Student: The target is a DUF922 domain-containing protein from Panacibacter. What is its site like?

Tutor: It has an exposed strand that a binder strand can pair with, and a helix alongside. Every structure and binding effect here is computed, by predicting complexes and scoring their interfaces, rather than measured.

Student: The target sequence is MKKAFIIISIIFSILPHKIFCQDTINWRPSYKLTWQDFRAKPDEASEFGALSDCSISYSFIYKDDSLSFKIASLFTRSKSWLKFRDDTILLKHEQGHFDINELFTRKLKKAFKAYSFNPVSVNKDLEAIFNKVWEEKKAFDARYDKETDHSINKAKQLEWSEMIATELNDLNEFK

The starting 70-residue minibinder is ALLVFYNRSDSGSDTYVIIEWEDEDDIRILDSNGDNVTPTMSEDGSSITVIVESEDGDSEIELTFELDED

Here is the predicted structure of the unmutated complex.
Amino acid sequence: MKKAFIIISIIFSILPHKIFCQDTINWRPSYKLTWQDFRAKPDEASEFGALSDCSISYSFIYKDDSLSFKIASLFTRSKSWLKFRDDTILLKHEQGHFDINELFTRKLKKAFKAYSFNPVSVNKDLEAIFNKVWEEKKAFDARYDKETDHSINKAKQLEWSEMIATELNDLNEFK
Amino acid sequence: ALLVFYNRSDSGSDTYVIIEWEDEDDIRILDSNGDNVTPTMSEDGSSITVIVESEDGDSEIELTFELDED
């Protein structure tokens, strides 16, 4: 009991730490999703050809009036599916969803770095920031799907891919 | 001291854990449902694993805290 508590206290005081989520991929500029990353059984009742299950995680440590945090953009392979594994345009469209998830992960990192922290309310304040950024991501995702007609509008798909790449580059310091 | 982990997915699943401690005898780990969590220590003492379920219980996240070797 005491040895476990001492070890836990030491581990939590020493950064970095590793956080593993089962069957997920971190977003990386050097990696593009492949067919093998979509491992869930397709929902045949869905009108859509694909589902990408992206998530944003954050962790923070507040100790001795010091705040540090980590934020990650994740793709969950076990919850993501494709109906058509020969449709490279559809695969590229789903990569766009993951790229948007990274974009808003960088926006969240920027917002956390700008936070004038209040030790009494830090958890509540960071959660409020997260919720606002998350709602903005949901709206951006919805526009992406609407304007591209879920990958069917190829001109809009190209336009969105270029805009997302530009916005990611503008936030490169928050990668 | 306070450590918080939070994850939200496009499927709407939220997962979080809160760890509070003041000294070695006063450590509290709470999951998404407010329940106490018991960590698992590796045999060599170099890592601690906490398994937390999402708020809806449909998924879980494994958090591993490793002491970086120095």

What happens with the binder mutations alanine 1 to glycine, valine 4 to alanine, asparagine 7 to proline and glutamate 66 to aspartate?

Tutor: That mutant is strongly disfavored by the calculation, and no reliable complex emerges. In the parent, our best design so far, Val4 pairs with target Phe60 and Asn7 hydrogen-bonds to target Ser55. Proline lacks a backbone NH and may disrupt the binder's first strand.

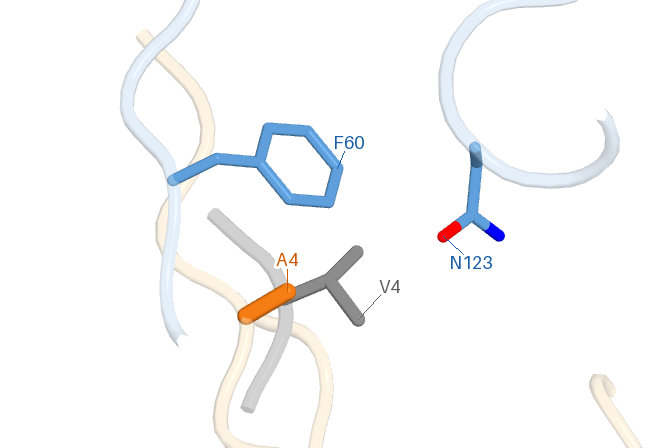
Valine 4 to alanine near target Phe60 and Asn123, with the old side chain gray, the new orange and target residues blue. These views use one predicted model apiece and draw its polar contacts as dashes; only those that persist from model to model count as bonds in the text.

Student: And valine 4 to glycine, asparagine 7 to histidine, tryptophan 21 to tyrosine and glutamate 24 to proline?

Tutor: The calculation disfavors it. His7 keeps the bond to target Ser55, and Gly4 keeps backbone pairing but loses side-chain packing. The binder shifts, and positions 21 and 24 leave target Phe12 and Phe5. No single cause stands out.

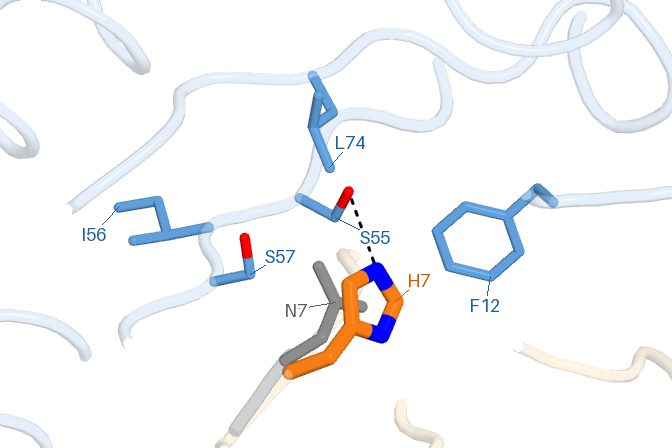
Asparagine 7 to histidine near target Phe12, Ser55 and Ser57.

Student: How about alanine 1 to glutamate, leucine 2 to alanine, phenylalanine 5 to serine and aspartate 25 to glutamate?

Tutor: Heavily disfavored. Ala2 no longer rests on target Phe60, and Ser5 trades the ring's packing against target Ile19, Ser57 and Ser59 for hydrogen bonding to Ser59. The smaller side chains probably bury too little surface.

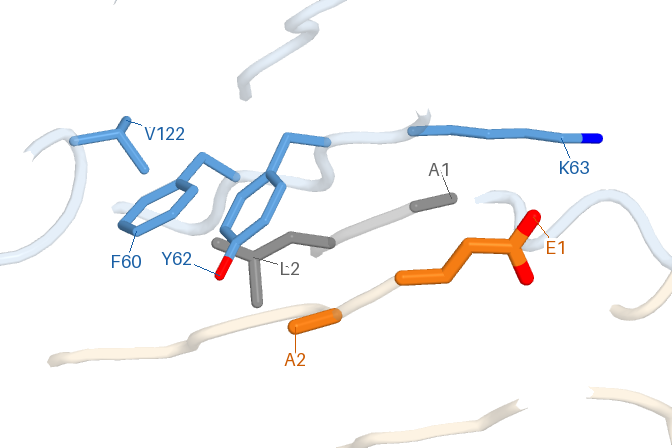
Leucine 2 to alanine and alanine 1 to glutamate near target Phe60, Tyr62 and Lys63.

Student: Suppose we take valine 4 to glycine, phenylalanine 5 to tryptophan, tyrosine 6 to arginine and glycine 57 to aspartate.

Tutor: This mutant is favored by the calculation and becomes the parent, with all four mutations. Like the tyrosine, Arg6 lies against target Tyr58 and Phe130, but it adds a salt bridge to target Glu127. Trp5 hydrogen-bonds to target Ser57, and Asp57, where glycine made no lasting contact, pairs with target Lys79. These polar matches plausibly help, though the pose also moves and the credit cannot be divided.

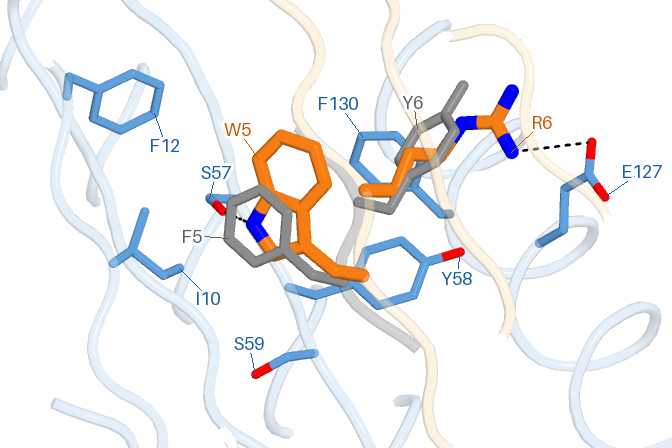
Tyrosine 6 to arginine and phenylalanine 5 to tryptophan near target Ser57, Tyr58, Glu127 and Phe130.

Student: What about alanine 1 to valine, asparagine 7 to leucine, isoleucine 61 to lysine and phenylalanine 65 to isoleucine?

Tutor: The calculation strongly disfavors that. Leu7 still sits against target Ser55 and Ser57 but cannot hydrogen-bond through its side chain, and position 65 loses target Ile61. Lysine at binder position 61 might also unsettle the fold.

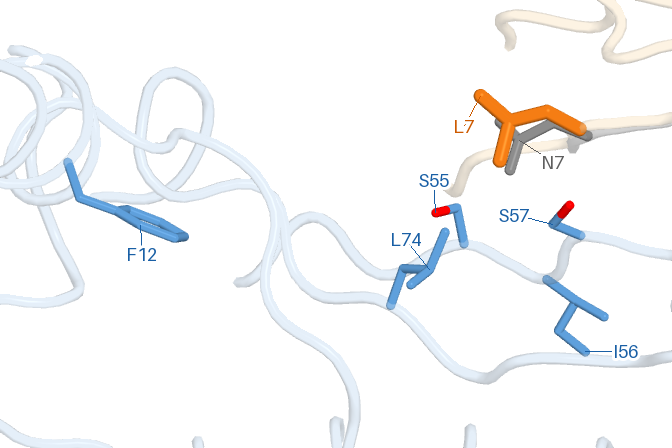
Asparagine 7 to leucine near target Ser55 and Ser57.

Student: And alanine 1 to glycine, arginine 8 to glutamine, glutamate 60 to leucine and isoleucine 61 to leucine?

Tutor: It is disfavored by a wide margin. Gln8 still packs against target Phe130 and Trp134 but drops the hydrogen bond to target Asn131. Binder Arg6 takes up Asn131 and abandons target Glu127, so one replacement may disturb both arginine sites.

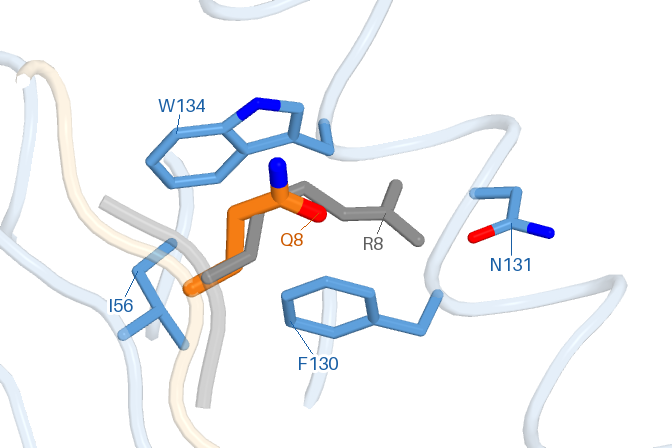
Arginine 8 to glutamine near target Phe130, Asn131 and Trp134.

Student: What comes of serine 9 to tyrosine, aspartate 10 to glutamine, glutamate 62 to arginine and phenylalanine 65 to tryptophan?

Tutor: Strongly disfavored, with no trustworthy pose. The parent's Ser9 sits against target Ser55, and its Asp10 forms a salt bridge with target Lys137. Neutral glutamine cannot supply that charge, and tyrosine may crowd the strand, but both explanations are guesses.

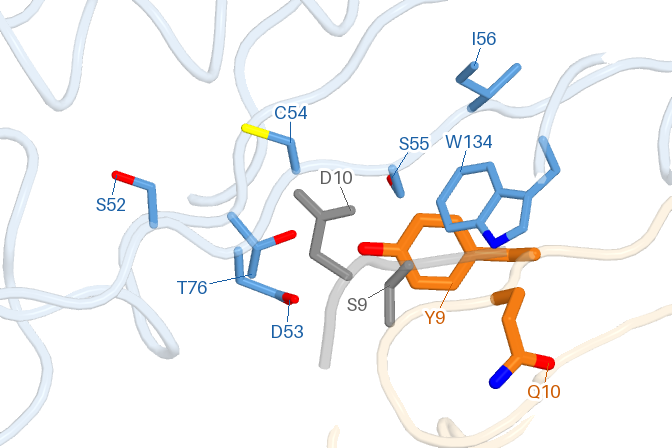
Aspartate 10 to glutamine and serine 9 to tyrosine, laid onto the parent's pose near target Asp53, Cys54 and Ser55.

Student: Take asparagine 7 to aspartate, arginine 8 to methionine, glutamate 60 to glutamine and isoleucine 61 to glycine.

Tutor: The calculation disfavors this mutant. Asp7 preserves the asparagine's contacts. Met8 covers target Phe130 and Trp134 without bonding to Asn131, and binder Arg6 again leaves target Glu127. Packing alone seems insufficient at position 8.

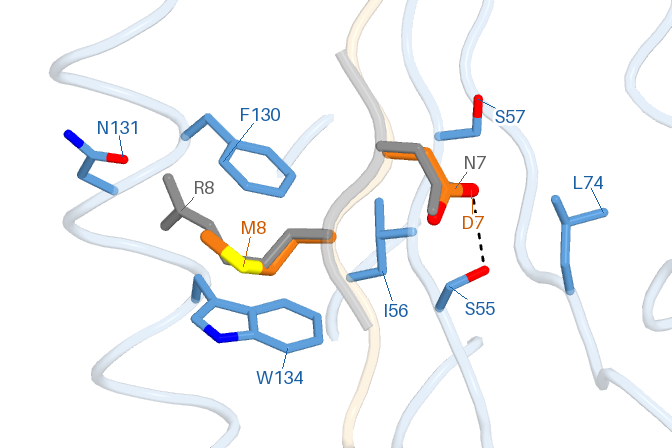
Arginine 8 to methionine and asparagine 7 to aspartate near target Ser55, Phe130, Asn131 and Trp134.

Student: How do alanine 1 to glycine, asparagine 7 to histidine, serine 47 to glutamate and glutamate 66 to aspartate fare?

Tutor: They are favored by the calculation, and all four pass into the new parent. Their own contacts hardly explain it: Gly1 loses target Lys63, His7 gives up the bond to target Ser55, Asp66 leaves target Ile7, and Glu47 makes no lasting contact. The benefit may be indirect, since binder Phe65 now meets target Ser59 and binder Glu69 forms a salt bridge with target Lys70.

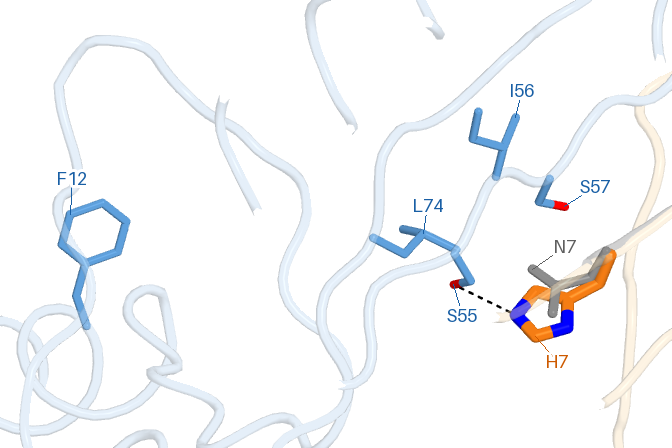
Asparagine 7 to histidine near target Ser55, Ser57 and Leu74.

Student: And arginine 8 to tyrosine, isoleucine 18 to valine, aspartate 66 to tryptophan and glutamate 69 to valine?

Tutor: That is sharply disfavored. Tyr8 keeps the aromatic packing but misses target Asn131, and binder Arg6 loses its salt bridge. Val69 forfeits the charge pair with target Lys70, while Val18 only grazes target Asn123. Trp66's new packing on target Ser13 and His17 evidently does not compensate.

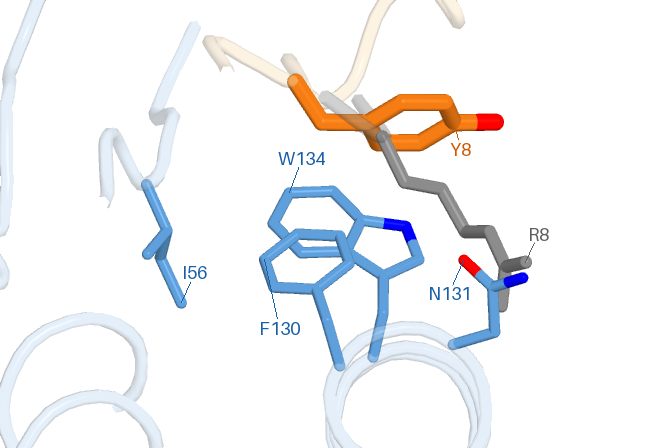
Arginine 8 to tyrosine near target Phe130, Asn131 and Trp134.

Student: What about leucine 2 to phenylalanine, histidine 7 to tyrosine, isoleucine 18 to leucine and phenylalanine 65 to tryptophan?

Tutor: The calculation disfavors it heavily. Phe2 adds packing against target Val122, and Tyr7 hydrogen-bonds to target Gln22 and Thr76. Yet the binder moves, and its Asp68 and Glu69 lose their salt bridges to target Lys63 and Lys70. The larger rings may gain contacts at the expense of overall fit.

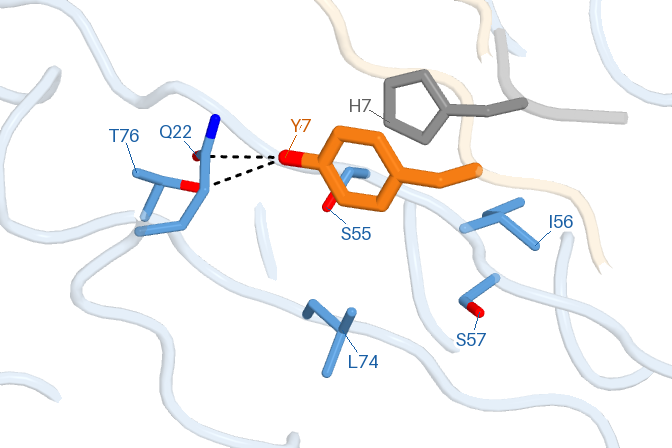
Histidine 7 to tyrosine near target Gln22, Ser55, Leu74 and Thr76.

Student: And glycine 4 to alanine, aspartate 10 to tryptophan, phenylalanine 65 to isoleucine and aspartate 68 to threonine?

Tutor: Strongly disfavored. Ala4 gains packing on target Phe60, and Trp10 reaches target Leu51. However, replacing the aspartates removes the salt bridges to target Lys137 and Lys63, which probably outweighs those gains.

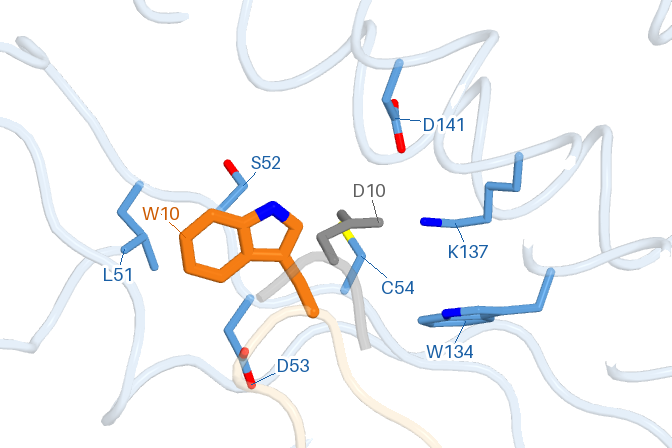
Aspartate 10 to tryptophan near target Leu51, Cys54 and Lys137.

Student: Consider glycine 1 to tyrosine, arginine 6 to tryptophan, arginine 8 to tryptophan and isoleucine 18 to asparagine.

Tutor: This mutant is greatly disfavored by the calculation and has no dependable pose. The parent's arginines lie along the target's aromatic rings while their tips reach target Glu127 and Asn131. Rigid, uncharged tryptophans probably cannot do both jobs.

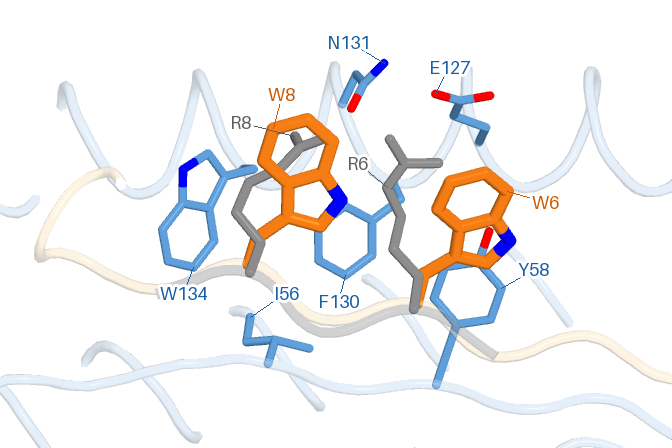
Arginine 6 and arginine 8 to tryptophan near target Tyr58, Glu127, Phe130 and Asn131.

Student: What of leucine 2 to phenylalanine, leucine 3 to isoleucine, arginine 8 to serine and aspartate 66 to glutamate?

Tutor: The calculation strongly disfavors them. Ile3 retains target Ile61, while Phe2 leaves target Phe60 for Tyr62 and Val122. Ser8 still touches target Phe130 and Trp134 but appears too short for Asn131, and binder Arg6 switches there from Glu127.

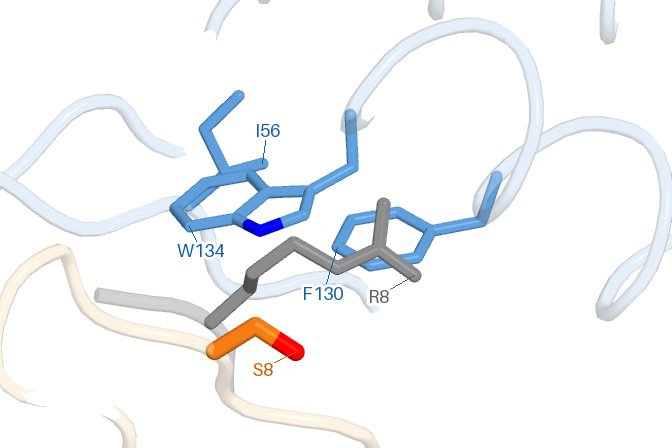
Arginine 8 to serine near target Phe130 and Trp134, with the old binder laid onto the new pose.

Student: And tryptophan 5 to tyrosine, arginine 6 to phenylalanine, serine 9 to aspartate and tryptophan 21 to tyrosine?

Tutor: Disfavored. Phe6 packs on target Tyr58 and Phe130 but cannot pair with Glu127, and Tyr5 loses the hydrogen bond to target Ser57. Asp9 gains a salt bridge to target Lys79 but sits near target Asp53. That repulsion may be why binder Ser11 stops bonding to Asp53.

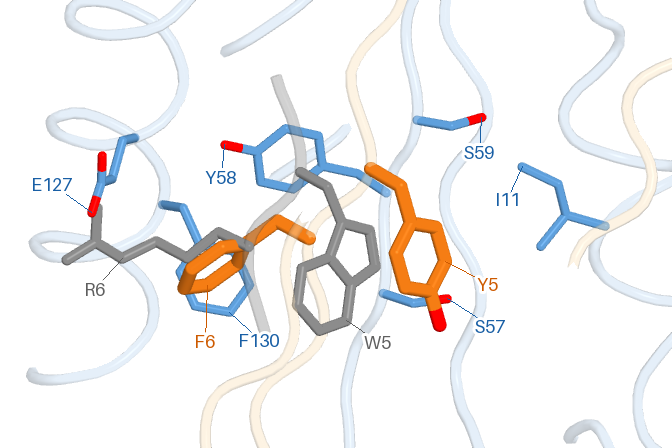
Arginine 6 to phenylalanine and tryptophan 5 to tyrosine near target Ser57, Tyr58, Glu127 and Phe130.

Student: How about arginine 8 to glutamine, serine 9 to aspartate, tyrosine 16 to methionine and isoleucine 18 to valine?

Tutor: It is disfavored by a large margin. Gln8 misses target Asn131, and binder Arg6 releases target Glu127, which Met16 now touches without offering a charge. Asp9 again finds both target Lys79 and the like-charged Asp53, and Val18 loosens its contact with target Asn123.

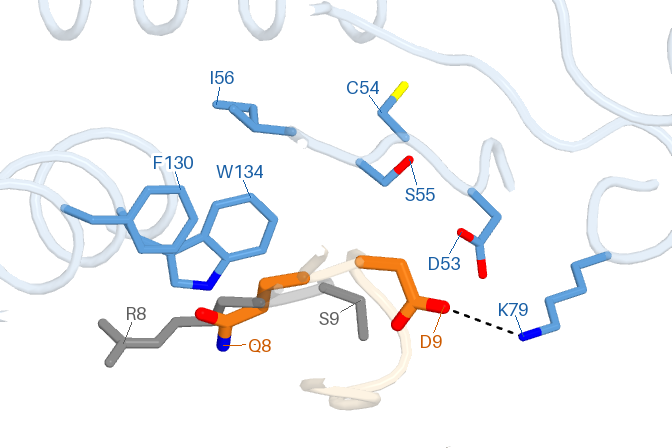
Arginine 8 to glutamine and serine 9 to aspartate near target Asp53, Lys79, Phe130 and Trp134.

Student: And histidine 7 to tyrosine, isoleucine 18 to arginine, leucine 67 to glycine and glutamate 69 to aspartate?

Tutor: The calculation heavily disfavors that mutant. Tyr7 packs more closely on target Ser55, Ser57 and Leu74, but Arg18 only brushes target Asn123. The shorter Asp69 misses target Lys70, and binder Asp68 loses target Lys63, perhaps because Gly67 loosens the tail.

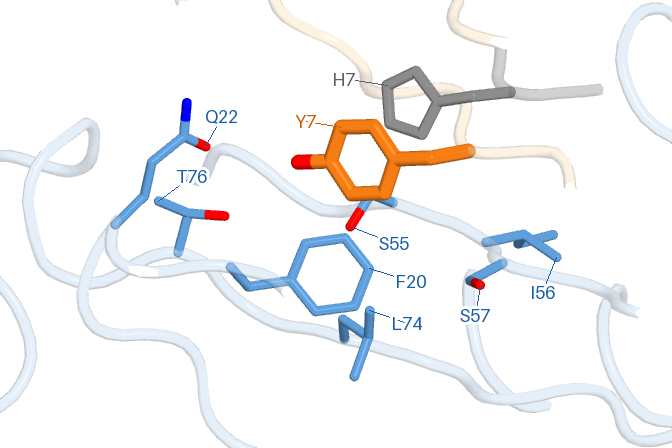
Histidine 7 to tyrosine near target Ser55, Ser57 and Leu74.

Student: Which design is best overall?

Tutor: The parent carrying Gly1, Gly4, Trp5, Arg6, His7, Glu47, Asp57 and Asp66. It is strongly favored over the start, and its predicted interface is confident.

Its sequence is GLLGWRHRSDSGSDTYVIIEWEDEDDIRILDSNGDNVTPTMSEDGSEITVIVESEDDDSEIELTFDLDED

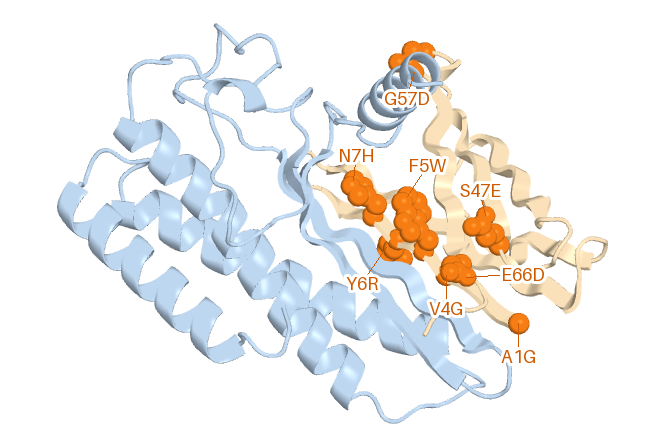
The final complex, with the target pale blue, the binder pale orange and side chains that differ from the start as orange spheres.

Student: So what does this target want from a binder?

Tutor: The predictions favor a strand whose positions 2, 4, 6, 8 and 10 pair with the target backbone from Tyr62 to Cys54. Long, positively charged arginines at 6 and 8 suit the aromatic patch and reach target Glu127 and Asn131. Leucines at 2 and 3 cover target Phe60 and Ile61, Trp5 bonds to target Ser57, Ser11 bonds to target Asp53, and Ile18 packs on target Asn123. Acids at 10, 68 and 69 meet target Lys137, Lys63 and Lys70.

The predictions argue against replacing either arginine, removing those acids, placing proline in the pairing strand or an acid at 9, and adding bulk merely to gain contacts. Because the mutations come in groups, each preference remains an inference.